# Side-chain substitutions in a nanobody against a DUF1330 protein

Target, a DUF1330 domain-containing protein from Bradyrhizobium (possibly a single domain of it): MKILYQYVAPKVGAKIRLIEGTAFVPATPFQPATERRAFAVTLDIPGEYATFERYHDVEYAAGAFISTCEMFGDVMMRNQVVFVP

Starting nanobody: QVQLVESVGGLVQPGDSLRLSCAASGPTSRILVMAWFRQVPGKEREFVSHISIPGKTKYADSVEGRFTISRDSAKRTVYLQMNTLAPEDTAAYYCAATRGPRYDYRSAENYDSWGQGTLVTVSS

Predicted structure:
């Protein structure tokens, strides 16, 4: 599991992360079981609140990351993605 | 299953104000964003406003400056103060909530809990 991007919202201390990992794809009669890239957007306020959502498409995952950062931060990221590891 | 219950709407005159409320119950601890949408019969639900846990608000252009969204975190209740109402504001108003990060908080398909709706009628 790999953190691609992280944003820390200054007012509430929320950590928002875009994460890449793998998802298991079960075997079918036409192909063996395999793994594929999978993504998640997490939001964590230490000791208080945690939530996440999973995505199979990096474009949707990046969009959810950006939209959530804008909901919790004081920056506009809509037309330019700024990531700080 | 979060449950959302809107207050009773009303019939008002142009220029009047009306305040809607929406109370959340059930497993509410993970609600991330609460929103108001509205729908005129025959049309899709239209974004009105949303508010996040830290209190950041956004509005549709058609209501900005006239409507105010707010919440009472102790009661898990969100409010919509509607001022300077006009006939084009006539619609069924729906409260919505989502529990996770979403691609677009202005789109109805990204909300996983909905109230039953309440009718607001502004006479012409």
């Amino acid at each position: 599991m790999k953190i691609l991007y992280q944003y820390v919202a200054p007012k509430v201390g929320a950590k928002i992360r875009l994460i890449e990992g793998t998802a298991f794809v079960p075997a079918t009669p036409f192909q063996p079981a395999t793994e594929r890239r999978a993504f998640a957007v997490t939001l964590d306020i230490p000791g208080e609140y945690a939530t996440f959502e999973r995505y199979h498409d990096v474009e949707y995952a990046a969009g959810a990351f950006i939209s959530t950062c804008e909901m919790f931060g004081d920056v506009m990221m809509r037309n330019q993605v700024v990531f700080v590891p | 299953q979060v449950q959302l219950v809107e207050s009773v709407g009303g019939l008002v005159q142009p220029g009047d104000s009306l305040r809607l409320s929406c109370a959340a119950s059930g497993p509410t601890s993970r609600i991330l964003v609460m929103a108001w949408f509205r729908q005129v019969p025959g049309k899709e639900r239209e974004f009105v406003s949303h508010i996040s846990i830290p209190g950041k608000t956004k509005y549709a252009d058609s209501v900005e400056g006239r409507f105010t969204i707010s919440r009472d975190s102790a009661k898990r209740t969100v409010y919509l103060q509607m001022n300077t109402l006009a006939p084009e504001d006539t619609a069924a108003y729906y409260c919505a909530a989502t529990r996770g990060p979403r691609y677009d908080y202005r789109s109805a398909e990204n909300y996983d809990s909905w109230g039953q709706g309440t009718l607001v009628t502004v006479s012409s």

The target site combined a helical face (Y60, S67, T68, M71, F72) with strand residues (V41, L43, Y49, T51, E53). The nanobody's CDR1 lay near target Y49, CDR2 near M71 and F72, and CDR3 spanned strands and helix. Both chains are numbered sequentially, without an antibody numbering scheme.

All structures and effects were computed, and none was measured experimentally. Each mutant was built on and compared with the baseline, the best design up to that point.

## P101E

P101, in CDR3, rested against target V41, T51, F52 and T68, with a backbone hydrogen bond to Y55. Glutamate was predicted to be severely damaging, and no reliable binding mode emerged. A charge was probably costly in this largely nonpolar pocket, and proline's restraint on the loop was lost.

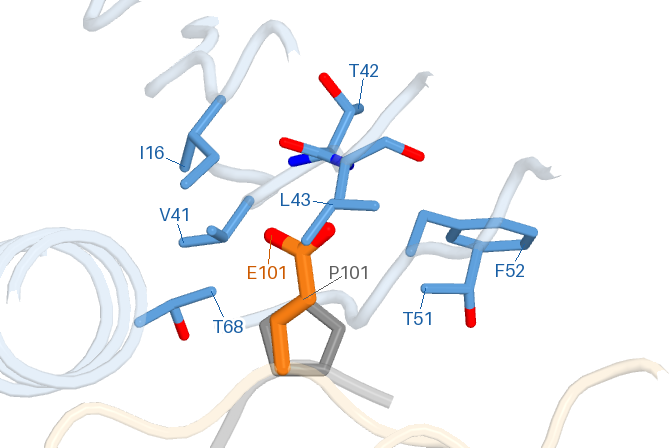
P101E overlaid on the baseline pose near target V41, T51, F52 and T68, with the old side chain gray, the new one orange and target residues blue. Throughout, dashed lines are the polar contacts of just the one model drawn; some don't hold up in repeat predictions, and the text doesn't count them.

## Y103F

Y103, also in CDR3, lay on target Y60 and G63, and its backbone hydrogen-bonded to S67. Phenylalanine was predicted to be tolerated, leaving the baseline unchanged. It made the same contacts, so the hydroxyl appeared dispensable.

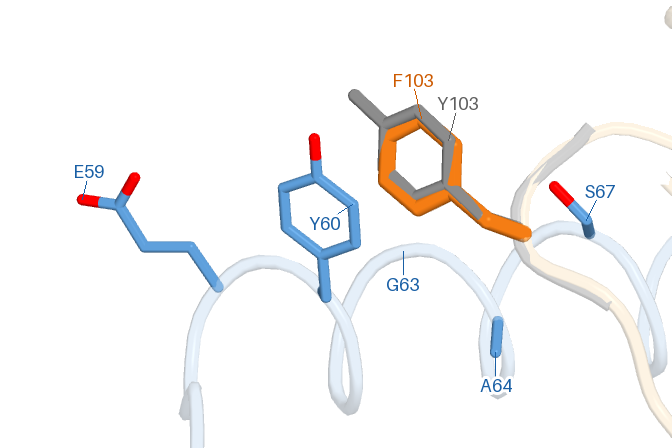
Y103F beside target Y60, G63 and S67.

## T28N, I53V, T98L and Y103R

T28 (CDR1) and T98 (CDR3) had no lasting target contacts. I53 (CDR2) touched target Y49, and Y103 sat on the helix. The combination was predicted to be advantageous and became the baseline.

V53 added target I45, and R103 added A64 while keeping the backbone bond to S67. N28 and L98 made no lasting contact, and binder S52 lost its hydrogen bond to target M71. This mutant alone could not show which substitution helped.

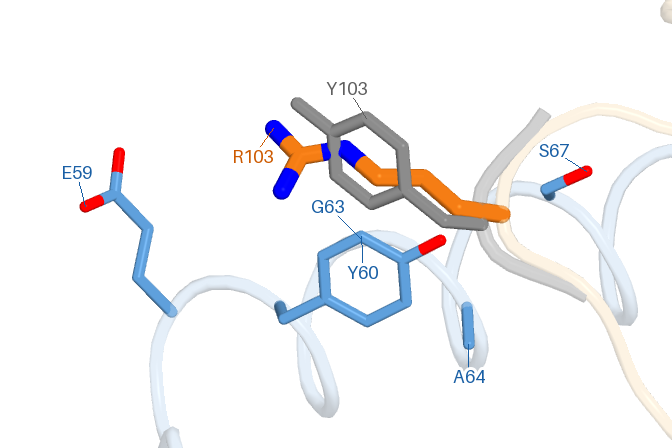
Y103R beside target Y60, G63, A64 and S67.

## Y105S

Y105, in CDR3, covered target S67, T68 and M71 and hydrogen-bonded to T68. The prediction for serine was strongly damaging, so tyrosine stayed. No dependable complex was modelled, perhaps because serine offered too little nonpolar surface to the methionine.

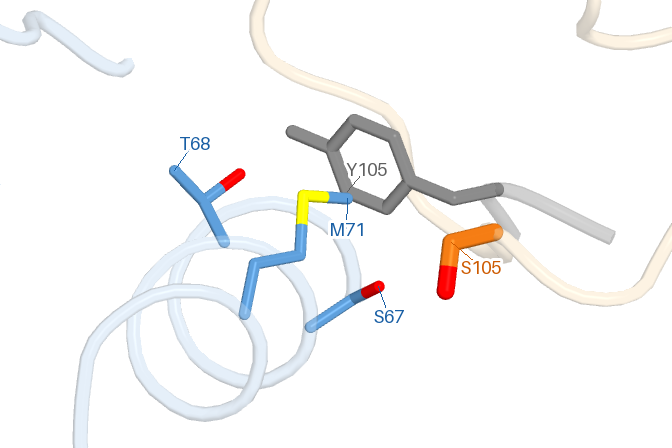
Y105S near target S67, T68 and M71.

## P101V and Y105L

P101 now contacted target V41, T51, F52 and E53, while Y105 covered T68 and M71. Changing both was predicted to be damaging, and the pair was dropped. The binding mode was uncertain. Hydrophobicity alone apparently did not suffice, though either substitution could have been responsible.

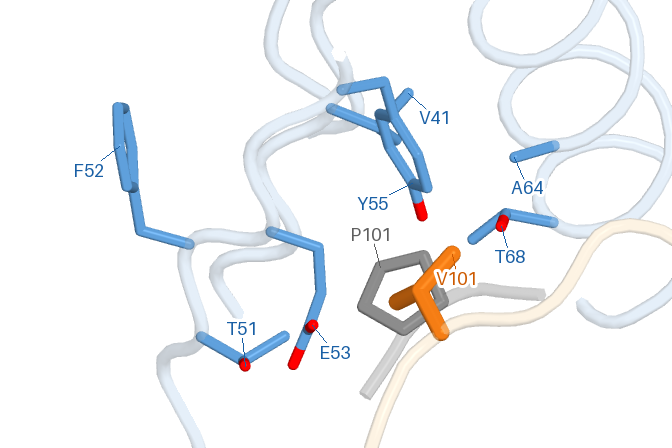
P101V among target V41, T51, F52 and E53.

## G100S and R103N

In CDR3, G100 only grazed target T51, and R103 lay along Y60, G63 and A64. This pair was predicted to be tolerated, with no gain, and was not kept. S100 hydrogen-bonded to target E53, and N103 to Y60. The new bonds may merely have replaced bonds to water.

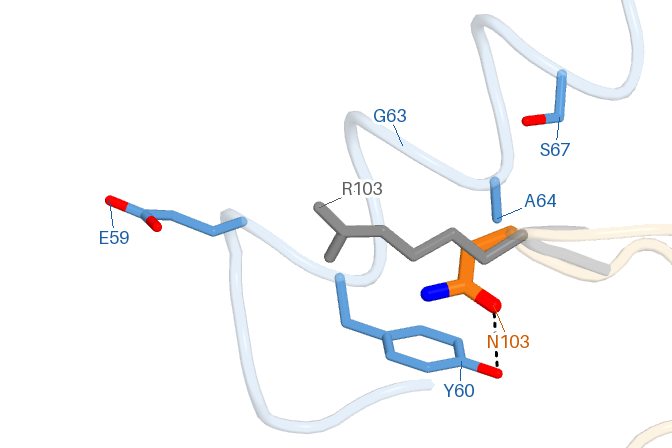
R103N beside target Y60, G63, A64 and S67.

## R103Y

This substitution restored the original tyrosine where arginine touched target Y60, G63 and A64. The predicted effect was neutral, and R103 remained. Contacts were unchanged, including the backbone bond to target S67, which needs no particular side chain. The earlier gain therefore probably came from among T28N, I53V and T98L.

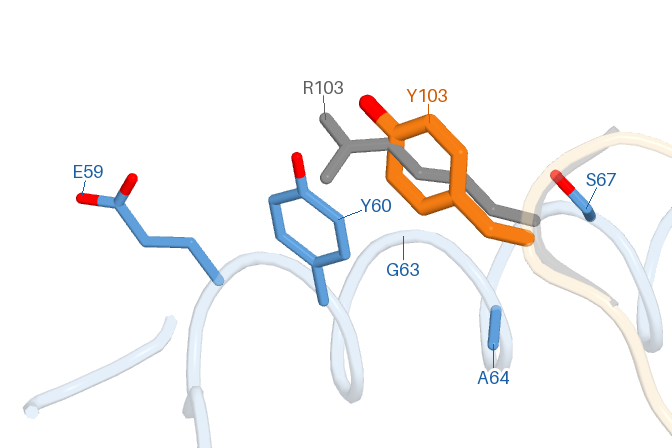
R103Y beside target Y60, G63, A64 and S67.

## S52L and P101A

S52, in CDR2, had only marginal contact with target M71, while P101 occupied its pocket on the strands. The mutant was predicted to be damaging and was set aside. L52 reached target M71 and F72, but A101 lost T51, F52 and E53. An underfilled pocket or crowding by leucine could explain the decline.

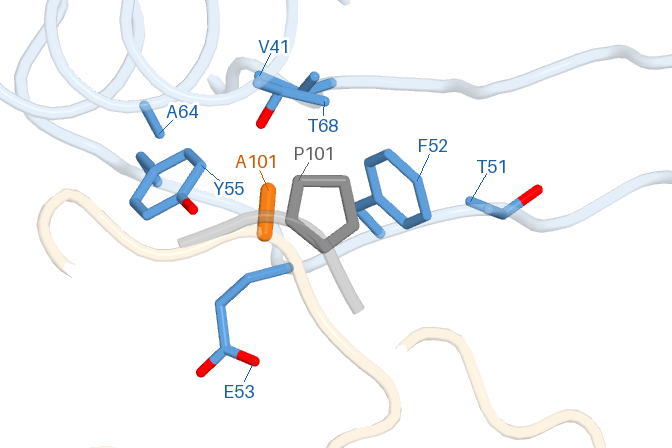
P101A among target V41, T51, F52 and E53.

## H50K, P101Y, R102F and Y105W

H50 (CDR2) and Y105 both touched target M71, P101 sat against the strands, and R102 (CDR3) formed a salt bridge with target E53. Together the substitutions were predicted to be highly damaging, and the baseline stood. No credible pose was found. Added bulk and removal of the charge pair were plausible causes that could not be separated.

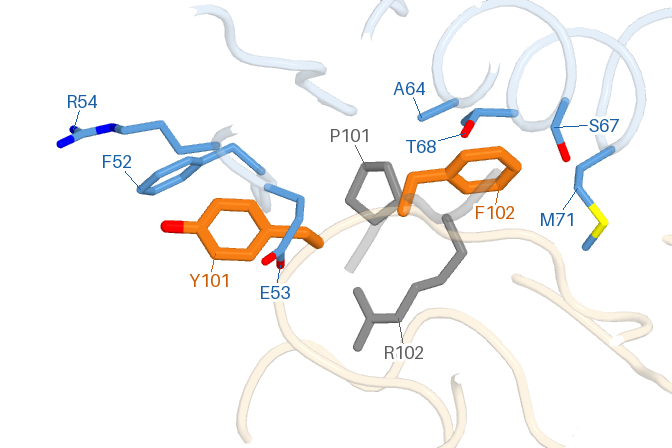
R102F and P101Y overlaid on the baseline pose near target F52, E53, S67 and T68.

## V53L

Binder V53 contacted target I45 and Y49. Leucine was predicted to be tolerated but no better, so valine stayed. L53 exchanged target I45 for F72, and neighbouring contacts shifted. This nonpolar patch seemed to accept aliphatic side chains of several shapes.

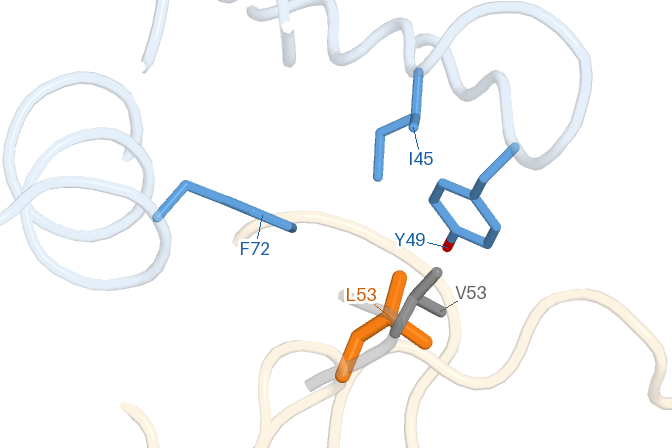
V53L near target I45, Y49 and F72.

## R30Y

R30, in CDR1, hydrogen-bonded to the backbone of target A50. Tyrosine was predicted to be advantageous and was carried forward.

Y30 lay against target I45, E48 and Y49 and hydrogen-bonded to E48. Binder S52 regained its bond to target M71, and the backbone of binder R99 bonded to target Y49. The ring probably suited this mixed surface by covering nonpolar atoms while presenting a hydroxyl to the carboxylate.

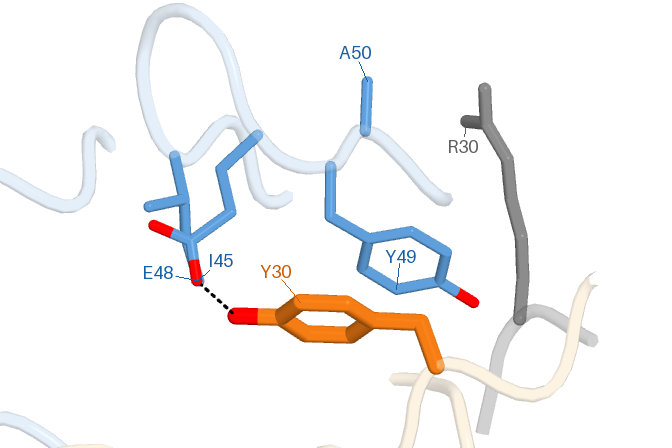
R30Y near target I45, E48, Y49 and A50.

## D104S and Y105T

D104, in CDR3, had no persistent target contact, whereas Y105 engaged target S67, T68 and M71. The predicted effect of the pair was advantageous, making it the new baseline.

S104 brushed target S67, and T105 retained only M71. Binder L32 and L98 now also reached that methionine, and the backbone of binder R102 bonded to target S67. Threonine's methyl group may have supplied packing that serine could not, or removing aspartate may have helped near an acidic target surface. Neither substitution was tested alone.

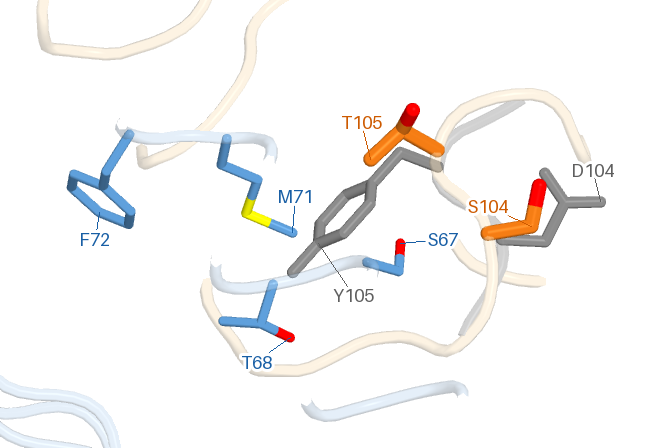
Y105T and D104S near target S67, T68 and M71.

## Y30F, L32F, K56R and P101F

Y30 hydrogen-bonded to target E48, and L32 (CDR1) touched L43, Y49 and M71. K56 (CDR2) formed a salt bridge with target E70, and P101 contacted V41, F52, E53 and T68. This set was predicted to be very damaging and was discarded.

F32 and F101 touched more of the target, but F30 lacked the bond to E48, and the salt bridges to target E70 and E53 disappeared. The extra packing apparently could not offset those polar losses.

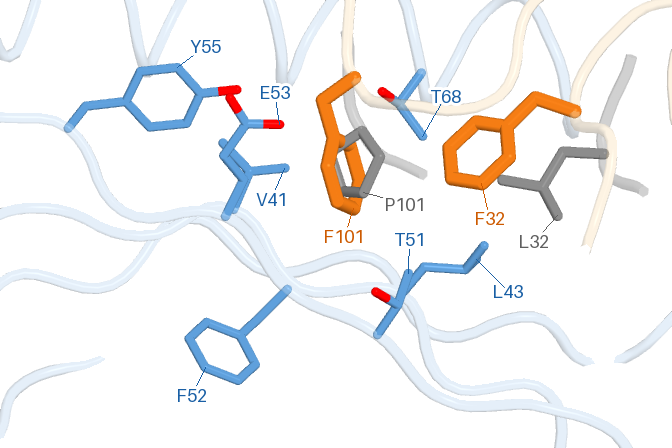
P101F and L32F among target V41, L43, T51 and F52.

## Y30V and L32V

Y30 covered target I45 and Y49 and bonded to E48, while L32 spanned L43, Y49 and M71. The valines were predicted to be markedly damaging, and neither was kept. V30 touched target Y49 and T51 but lost I45 and E48, and V32 touched L43 and F72 but lost Y49 and M71. The shorter side chains probably fitted this surface less well.

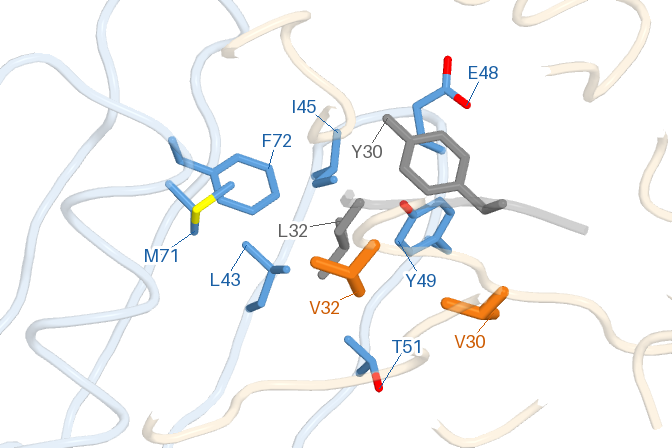
L32V and Y30V near target L43, I45, E48, Y49 and M71.

## P54L, L98F, G100K and P101G

P54 (CDR2) rested on target F72, L98 touched M71, G100 skimmed T51 and M71, and P101 filled its pocket. A strongly damaging effect was predicted, so the baseline held. The complex could not be modelled with confidence. Replacing both prolines may have loosened the loops, and the larger residues at 98 and 100 may have crowded the interface.

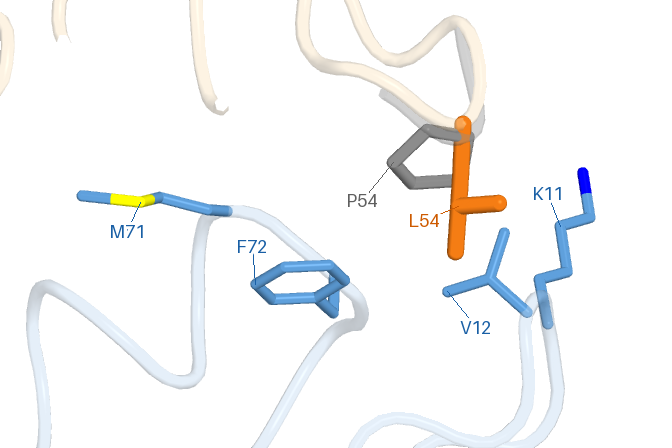
P54L overlaid on the baseline pose near target V12, M71 and F72.

## S52K

Binder S52 touched target M71 and hydrogen-bonded to its backbone. Lysine was predicted to be severely damaging and was rejected. No trustworthy pose resulted, probably because a long, charged side chain fitted poorly in the close space beside the methionine.

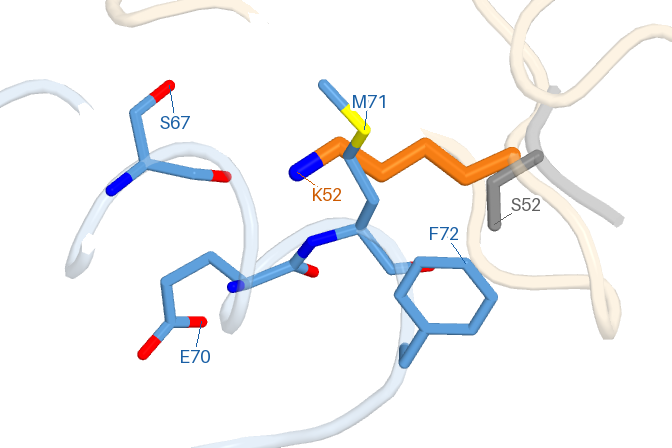
S52K overlaid on the baseline pose near target E70, M71 and F72.

## What the predictions favor

The best design carried T28N, R30Y, I53V, T98L, Y103R, D104S and Y105T. It was predicted to be far better than the start, with moderate confidence in the modelled interface.

Final nanobody: QVQLVESVGGLVQPGDSLRLSCAASGPNSYILVMAWFRQVPGKEREFVSHISVPGKTKYADSVEGRFTISRDSAKRTVYLQMNTLAPEDTAAYYCAALRGPRRSTRSAENYDSWGQGTLVTVSS

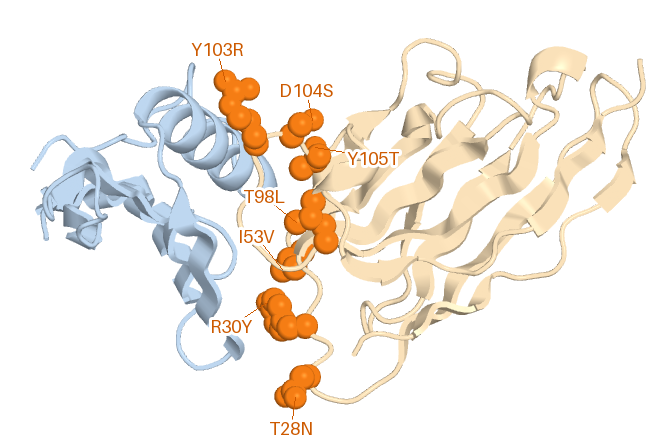
The final complex, with the target pale blue, the binder pale orange and side chains that differ from the start as orange spheres.

The predictions favored nonpolar cover for target M71 and F72, supplied by binder L32, V33, P54, L98 and T105, with a small hydrogen-bonding serine at 52. They favored tyrosine at binder position 30, against target I45, E48 and Y49. Proline was preferred at 101: every mutant replacing it fared worse, although only glutamate was tested alone. The best design also paired binder K56 with target E70 and binder R102 with target E53, though neither salt bridge was tested in isolation.

Binder position 53 accepted valine or leucine, and 103 accepted aromatic, charged or polar side chains while keeping its backbone bond to target S67. The predictions argued against glutamate at 101, lysine at 52, serine at 105, valines at both 30 and 32, and added bulk that came at the cost of polar pairings.